# Designing a nanobody against a Cuscuta ACB domain protein

Let's begin with a phenylalanine. It sits on a loop between an isoleucine and a serine, offering a broad aromatic ring to an approaching binder. It belongs to our target, an ACB domain-containing protein from Cuscuta sect. Cleistogrammica. Every structure and binding outcome we discuss is computed, and none is measured.

The target sequence, possibly one domain of the protein: MGLKEEFEEHAAKAKLLPESTPNEDQLILYGLYKQATVGKVNTDRPGIFSMKERAKWDAWKAVEGKTKDEAMNDYITKVKALHETATSS

The starting nanobody: DVQLVESGGGLVNPGGSLRLSCAASGRPFSRRAYGWFRQAPGKEREFVVAISPDGEKEDAVSLEGRFTISRDNAKNTVYLQINSLRPEDTAVYYCASQVFRGINSDDPDDDIIYWGQGTLVTVSS

Here is the predicted structure of the unmutated complex.
């Protein structure tokens, strides 16, 4: 299975993560997903009174130094780790 | 739940200065963004300044740096310093607050802005 196919598989699996998944981890996944699919941030940073969009943008900005392939690999690794935590009791 | 109470408005001469206060209730104060908006008679409410939870500041470029926001976490109070007042600054000034609840929240109240009742600033002509 190729990298892009594995990435897409794990993007689908990420939707199955529980709602209790920490917000910080969900933002990390969001940023890596954007870096993997779009590349570097290409919009201006949202204003202070758009806190949700600003947090999402900052998460994307934080990973702009990664190549798309690096972001795909990191995304896959993170999704696997979060599912492993979610299945532990 | 946040309640915001502004104070410090009044009548001032052109070129003067004024400091507005906004007492915030509801925890946690330090995790919220705060800002000031104003509404002049017959105009829409407009953004003036904001301060992020970590102290980053943003201002409306058209106001040329005359408006400065600060926060005192120990007193749960936000301030607006207004310098070089002009007659066109006459408005009701509103304190505002926002909190981020989560990236995947389905809460319809996500990114709700909470407003105070406002304090009137009048700059004599």
């Amino acid at each position: 299975m190729g990298l892009k196919e594995e990435f897409e598989e794990h993007a689908a699996k990420a939707k199955l993560l529980p709602e209790s998944t920490p917000n910080e981890d969900q933002l990390i996944l969001y940023g890596l997903y954007k870096q993997a699919t779009v590349g570097k941030v290409n919009t201006d940073r949202p204003g202070i009174f758009s806190m949700k969009e600003r947090a999402k943008w900052d998460a994307w900005k934080a990973v702009e130094g990664k190549t798309k392939d690096e972001a795909m690999n990191d995304y896959i690794t993170k999704v696997k780790a979060l599912h492993e935590t979610a299945t532990s009791s | 739940d946040v309640q915001l109470v502004e104070s410090g408005g009044g009548l001032v001469n052109p070129g003067g200065s004024l400091r507005l206060s906004c007492a915030a209730s509801g925890r946690p104060f330090s995790r919220r963004a705060y800002g000031w908006f104003r509404q002049a008679p017959g105009k829409e409410r407009e953004f003036v300044v904001a301060i992020s939870p970590d102290g980053e500041k943003e201002d409306a470029v058209s106001l040329e740096g005359r408006f400065t926001i600060s926060r005192d976490n120990a007193k749960n109070t936000v301030y607006l310093q207004i310098n070089s007042l002009r007659p066109e600054d006459t408005a009701v000034y509103y304190c505002a607050s926002q909190v981020f609840r989560g990236i995947n929240s389905d809460d319809p109240d996500d990114d709700i802005i909470y407003w105070g009742q406002g304090t009137l600033v009048t700059v004599s002509s």

Numbering runs sequentially along each chain, without an antibody scheme. Our phenylalanine is the target's F49, flanked by I48 on the loop and M51 and K52 on the following helix. Another helix contributes N23, Q26, L27 and Y30, with E19 on a nearby loop. Edits are always to the nanobody, and each round is compared with the baseline, the best design so far.

Round 1. We start with S52R and K57V in CDR2, and I103Y in CDR3. S52 rests against the target's I48, which K57 only grazes. I103 lies against Q26, L27, Y30 and K56, its backbone hydrogen-bonded to N23. Together the edits are predicted to weaken binding greatly. No reliable pose emerges; arginine and tyrosine may be too bulky for these places.

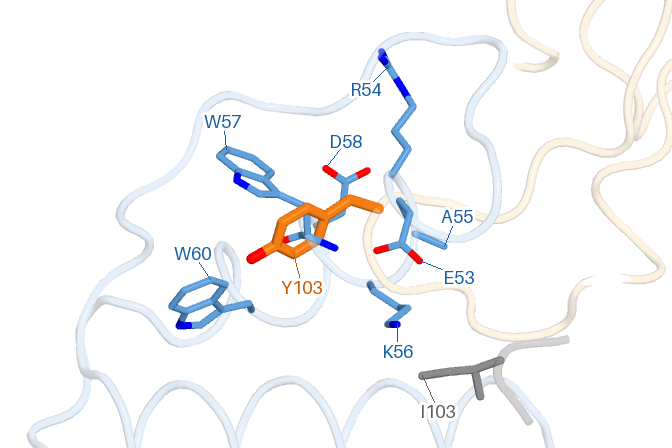
I103Y laid onto the earlier pose near target R54, A55, K56 and W57, with the old side chain gray, the new one orange and target residues blue. These views use one predicted model apiece and draw its polar contacts as dashes; only those that persist from model to model count as bonds in the text.

Round 2. Next come P53V in CDR2, with S105A and I113R in CDR3. P53 contacts the target's M51, S105 brushes K52, and I113 sits against F49. This set is predicted to weaken binding. The model cannot place the variant confidently, but trading a hydrophobic neighbor of the ring for a charged one is a plausible cost.

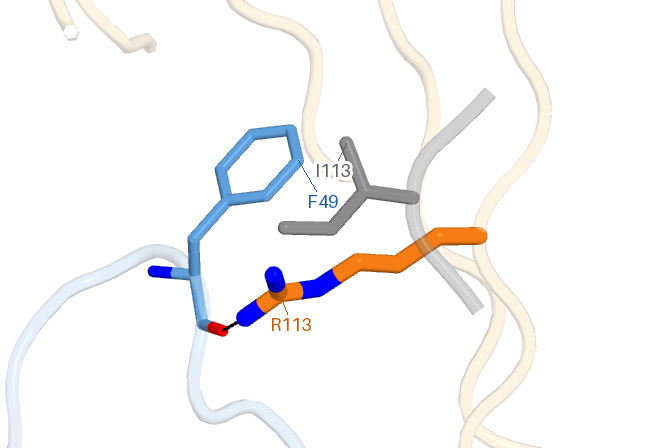
I113R beside target F49.

Round 3. Now a single edit, Y34E, at a CDR1 residue that scarcely reaches the target's F49. Predicted binding stays about the same, and we keep the baseline. Glutamate is equally marginal, so this side chain probably contributes little to the interface. Elsewhere, I103 loses touch with the target's Y30.

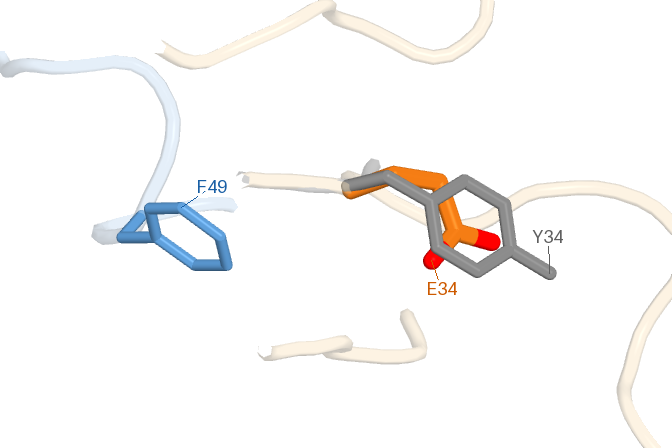
Y34E near target F49.

Round 4. We move to CDR3 for A96F, Q98D and F100Y. A96 touches the target's F49, Q98 lies against F49 and M51 and hydrogen-bonds to their backbone, and F100 nestles among N23, M51, K52 and A55. The combination is predicted to weaken binding sharply. With no dependable pose, we can only suspect crowding by the new ring at 96, or a poorly accommodated charge at 98.

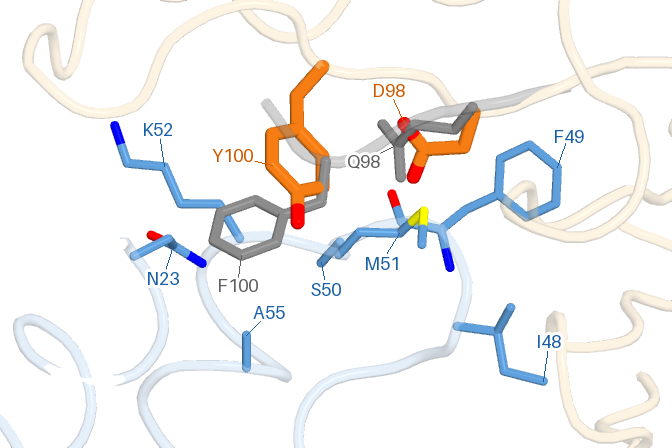
F100Y and Q98D laid onto the earlier pose, around target N23, F49, M51, K52 and A55.

Round 5. Consider G35F in CDR1, A50W in CDR2 and D110E in CDR3. G35 is just within reach of the target's F49, A50 meets I48 and F49, and D110 forms a salt bridge with K52. These edits are predicted to weaken binding severely. The pose becomes uncertain, perhaps because large aromatics fill the space that small residues leave for the target's ring.

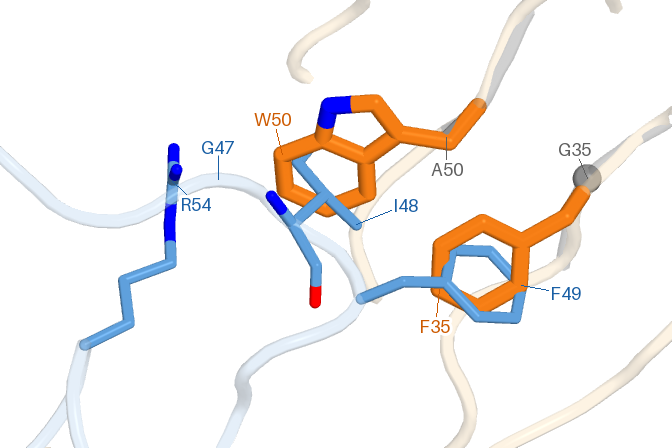
A50W and G35F laid onto the earlier pose, near target G47, I48, F49 and R54.

Round 6. D110G, on its own, removes the carboxylate paired with the target's K52. The prediction shows essentially no change in binding, so the baseline stands. Glycine hardly touches K52, and I103 slips away from Y30. The salt bridge appears dispensable, as ion pairs often are when water competes for the charges.

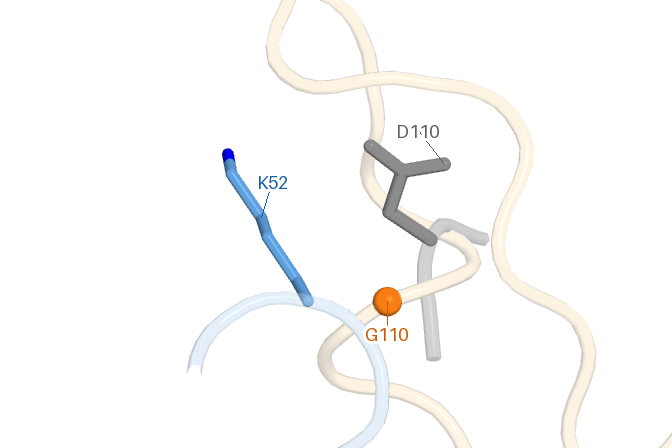
D110G near target K52.

Round 7. Here we have Y34M, S52L and I103L. Y34 skims the target's F49, S52 contacts I48, and I103 lies against Q26, L27, Y30 and K56. The trio is predicted to weaken binding by a wide margin. No trustworthy pose results. As in round 1, a larger residue replaces S52, which suggests limited room there without proving it.

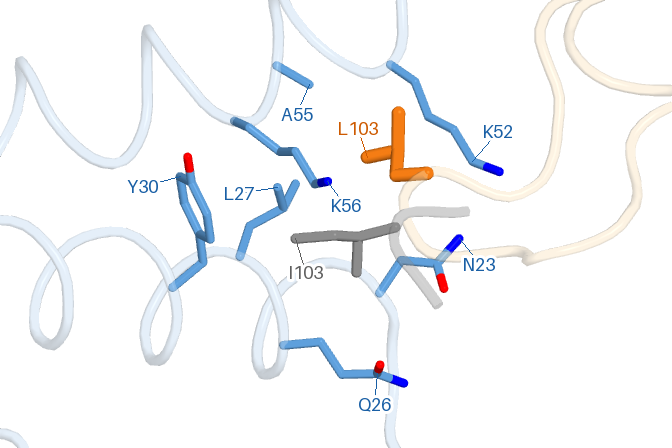
I103L among target N23, Q26, L27, Y30 and K56.

Round 8. S97Y, Q98H and D110E all fall in CDR3. S97 is at the fringe of the target's F49, Q98 bonds to the backbone of F49 and M51, and D110 pairs with K52. The variant is predicted to weaken binding substantially. Its placement is unresolved. Since position 110 tolerates even glycine, the new rings at 97 and 98 are the likelier trouble.

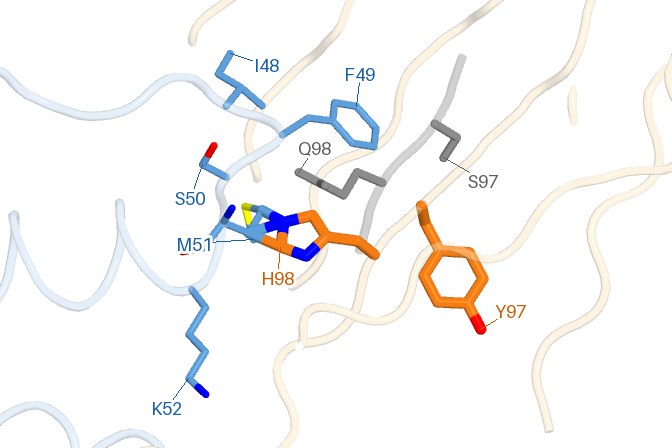
Q98H and S97Y beside target I48, F49, S50, M51 and K52.

Round 9. Take G35S, A96L and D111E. G35 lightly touches the target's F49, A96 sits against it, and D111 in CDR3 hydrogen-bonds to the backbone of K52. Lengthening all three is predicted to weaken binding considerably. We get no convincing pose, though crowding around the ring would also fit rounds 4 and 5.

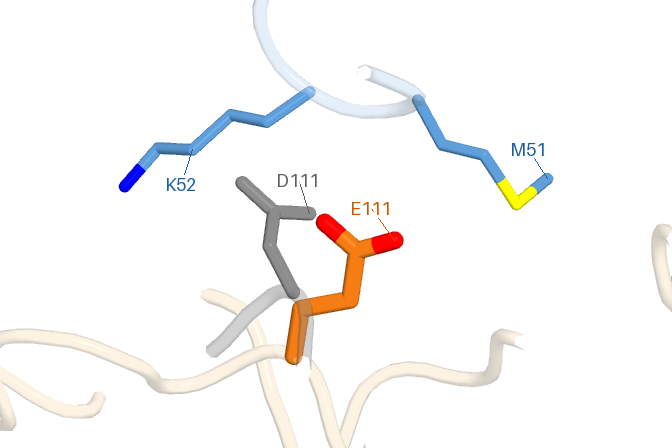
D111E laid onto the earlier pose, near target M51 and K52.

Round 10. D111W changes only the aspartate that bonds to the target's K52 backbone. This one edit is predicted to weaken binding drastically. The model finds no settled pose. Tryptophan cannot accept a hydrogen bond as aspartate does, and its bulk may also obstruct the helix.

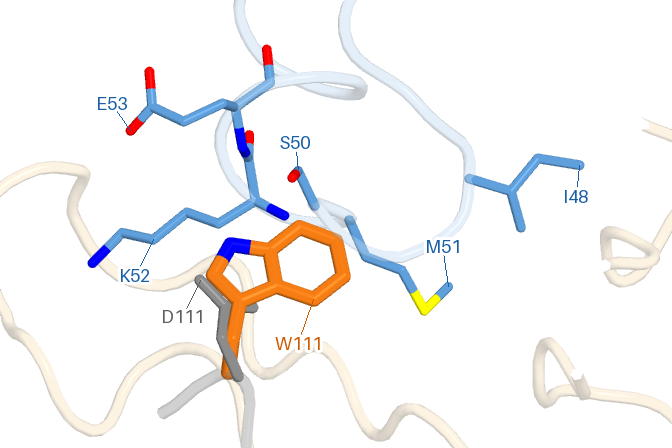
D111W laid onto the earlier pose, near target S50, M51, K52 and E53.

Round 11. Still in CDR3, we try N104P, D106Q and I113P. N104 touches and hydrogen-bonds to the target's Q26, D106 sits near the similarly charged E19, and I113 contacts F49. Together they are predicted to weaken binding markedly. No firm pose is available; the prolines may distort CDR3, masking any benefit from removing the charge.

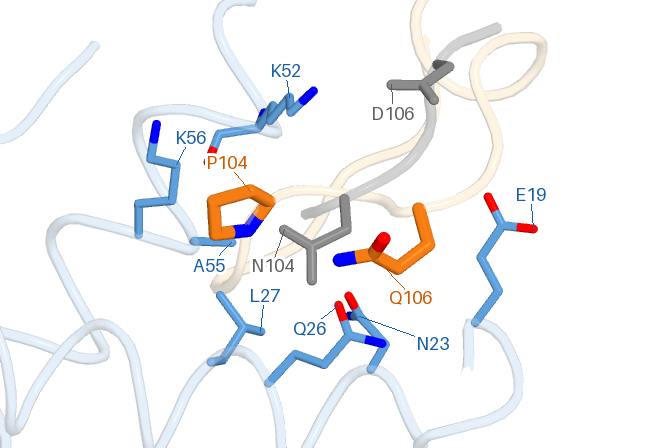
N104P and D106Q laid onto the earlier pose, near target E19, N23 and Q26.

Round 12. Now P53D, E58D and D111E. P53 rests on the target's M51, E58 in CDR2 lies along I48 and bonds to its backbone, and D111 bonds to the backbone of K52. This grouping is predicted to weaken binding. The pose is again in doubt. Hydrogen bonds depend on reach, so changing an acid's length may matter even when its charge is preserved.

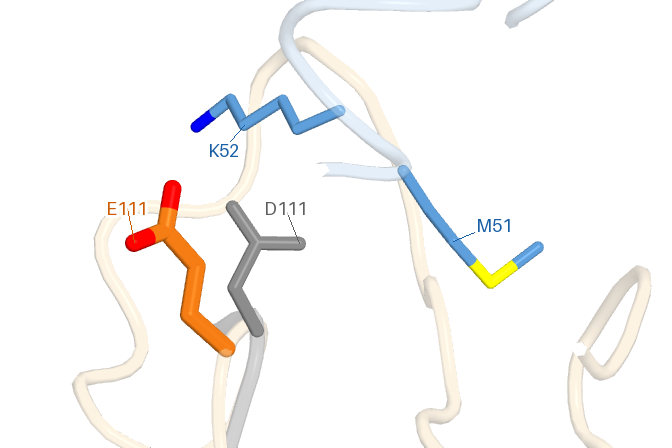
D111E beside target M51 and K52.

Round 13. E58L puts a hydrophobic side chain in place of the glutamate that touches and hydrogen-bonds to the target's I48. By itself, it is predicted to weaken binding greatly. We have no secure pose to inspect, but leucine's side chain cannot make that backbone bond, and hydrophobic contact apparently does not compensate.

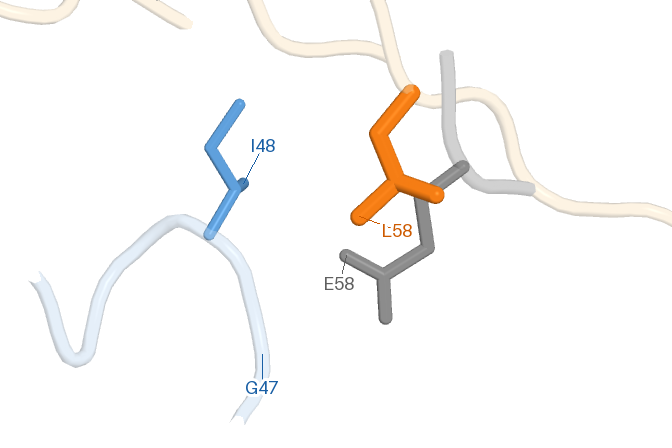
E58L near target G47 and I48.

Round 14. The edits are R31H in CDR1, Q98N and I103L. R31 grazes the target's M51, Q98 engages F49 and M51, and I103 lies against Q26, L27, Y30 and K56. They are predicted to strengthen binding, and all three enter the baseline. H31 makes no lasting contact. N98 keeps the packing and backbone bond with F49 but releases M51, while L103 keeps its backbone bond to N23 and trades Y30 for K52. Elsewhere, the nanobody's E56, E58 and D111 gain packing on I48, G47 and K52 respectively. S52 leaves I48, E56 loses its salt bridge to R45, and N104 stops packing against Q26. The interface may be seated better, though no single edit can take credit. Leucine at 103 now looks an unlikely culprit for round 7.

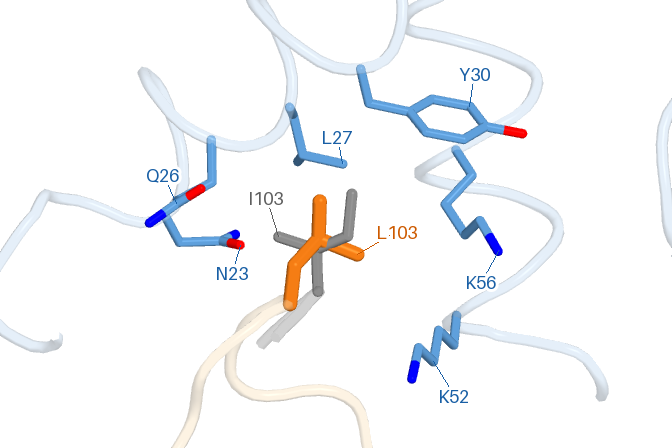
I103L among target N23, Q26, L27, Y30, K52 and K56.

Round 15. We turn to V99L, N104R and I112K in CDR3. V99 brushes the target's M51, N104 now rests on E19, and I112 has no consistent partner. This set is predicted to strengthen binding, and we carry it forward. R104 hydrogen-bonds to the backbone of L17 and P18 and lies against E19 and Q26. L99 remains peripheral, K112 makes no stable contact, and the nanobody's A33 picks up F49. Arginine's reach and hydrogen-bond donors offer the likeliest explanation, although that edit is not tested alone.

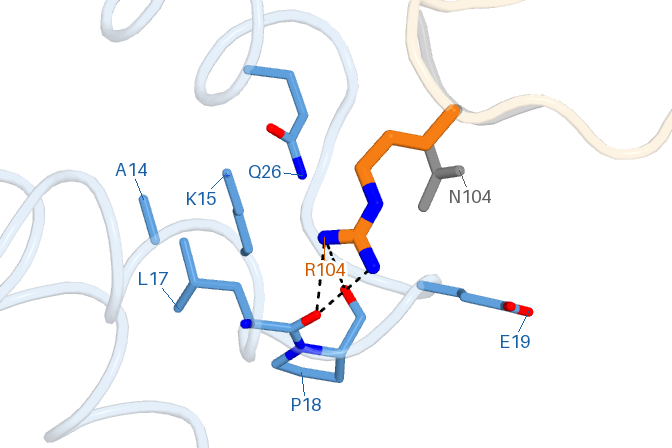
N104R near target L17, P18, E19 and Q26.

Round 16. Look next at N98D, L103M and R104K. N98 bonds to the target's F49 backbone, L103 contacts Q26, L27 and K56, and R104 bonds to L17 and P18. These swaps are predicted to weaken binding sharply, so we retain the baseline. D98 still touches F49, but its backbone partner becomes M51, and M103 adds Y30. K104 keeps L17 and Q26 while losing P18 and E19. The nanobody's S52 regains I48, and A33 loses F49. Aspartate lacks the amide's donor group and lysine has fewer donors than arginine, so either could account for the loss.

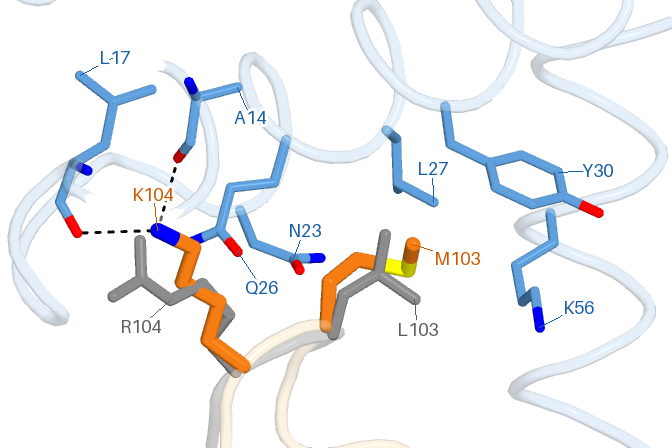
L103M and R104K near target L17, N23, Q26, L27 and Y30.

Round 17. D106T replaces an aspartate that starts out near the target's E19 but now has no steady contact. The edit is predicted to strengthen binding, and it joins the baseline. T106 only just reaches E19, while F100 regains N23 and A33 loses F49. Direct contacts explain little; removing a negative charge near a glutamate may ease repulsion.

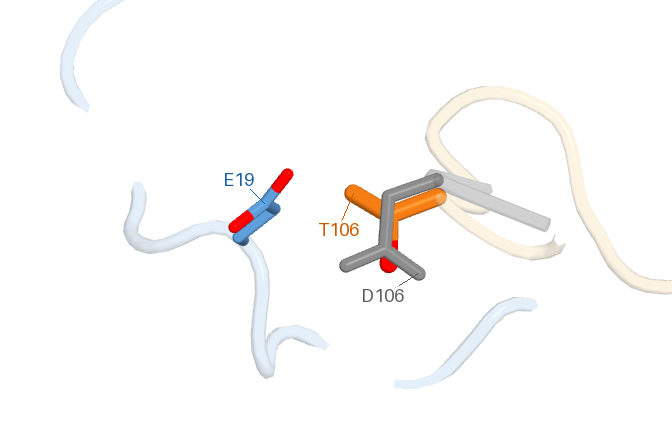
D106T near target E19.

The best design overall is that of round 17, carrying R31H, Q98N, V99L, I103L, N104R, D106T and I112K. It is predicted to bind far more strongly than the start, with moderate confidence in the modelled interface.

Its sequence: DVQLVESGGGLVNPGGSLRLSCAASGRPFSHRAYGWFRQAPGKEREFVVAISPDGEKEDAVSLEGRFTISRDNAKNTVYLQINSLRPEDTAVYYCASNLFRGLRSTDPDDDKIYWGQGTLVTVSS

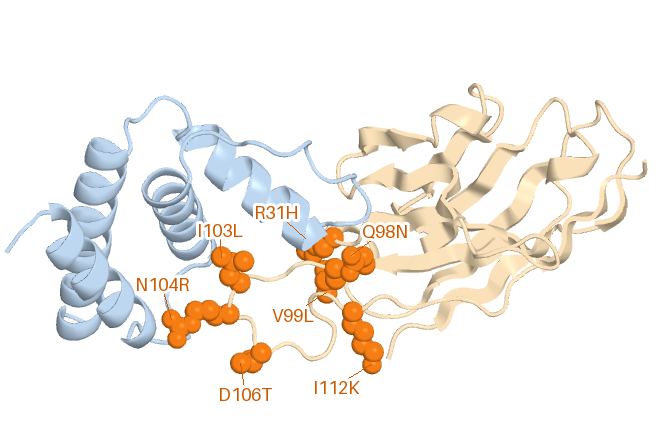
The whole final complex, with the target pale blue, the nanobody pale orange and side chains that differ from the start as orange spheres.

So what does this target want? The predictions favor a hydrophobic pocket for its F49, lined by the nanobody's A50, A96, F37 and I113, with small residues kept at 35, 50, 52 and 96. They favor a neutral amide at 98 and glutamate at 58 to bond to the backbone of the target's F49 and I48, and aspartate at 111 beside K52. A33, P53 and F100 cover the target's M51, and E56 pairs with R54.

Toward the other helix, the predictions favor leucine at 103 against the target's Q26 and L27, arginine at 104 reaching the L17 backbone, and uncharged threonine at 106 near E19. Tyrosine at 34 and the salt bridge from 110 appear optional. The clearest things to avoid are leucine at 58 and tryptophan at 111, each tested alone. Bulk around the target's F49, prolines at 104 and 113, and aspartate at 98 also look unfavorable, though that evidence comes only from combined edits.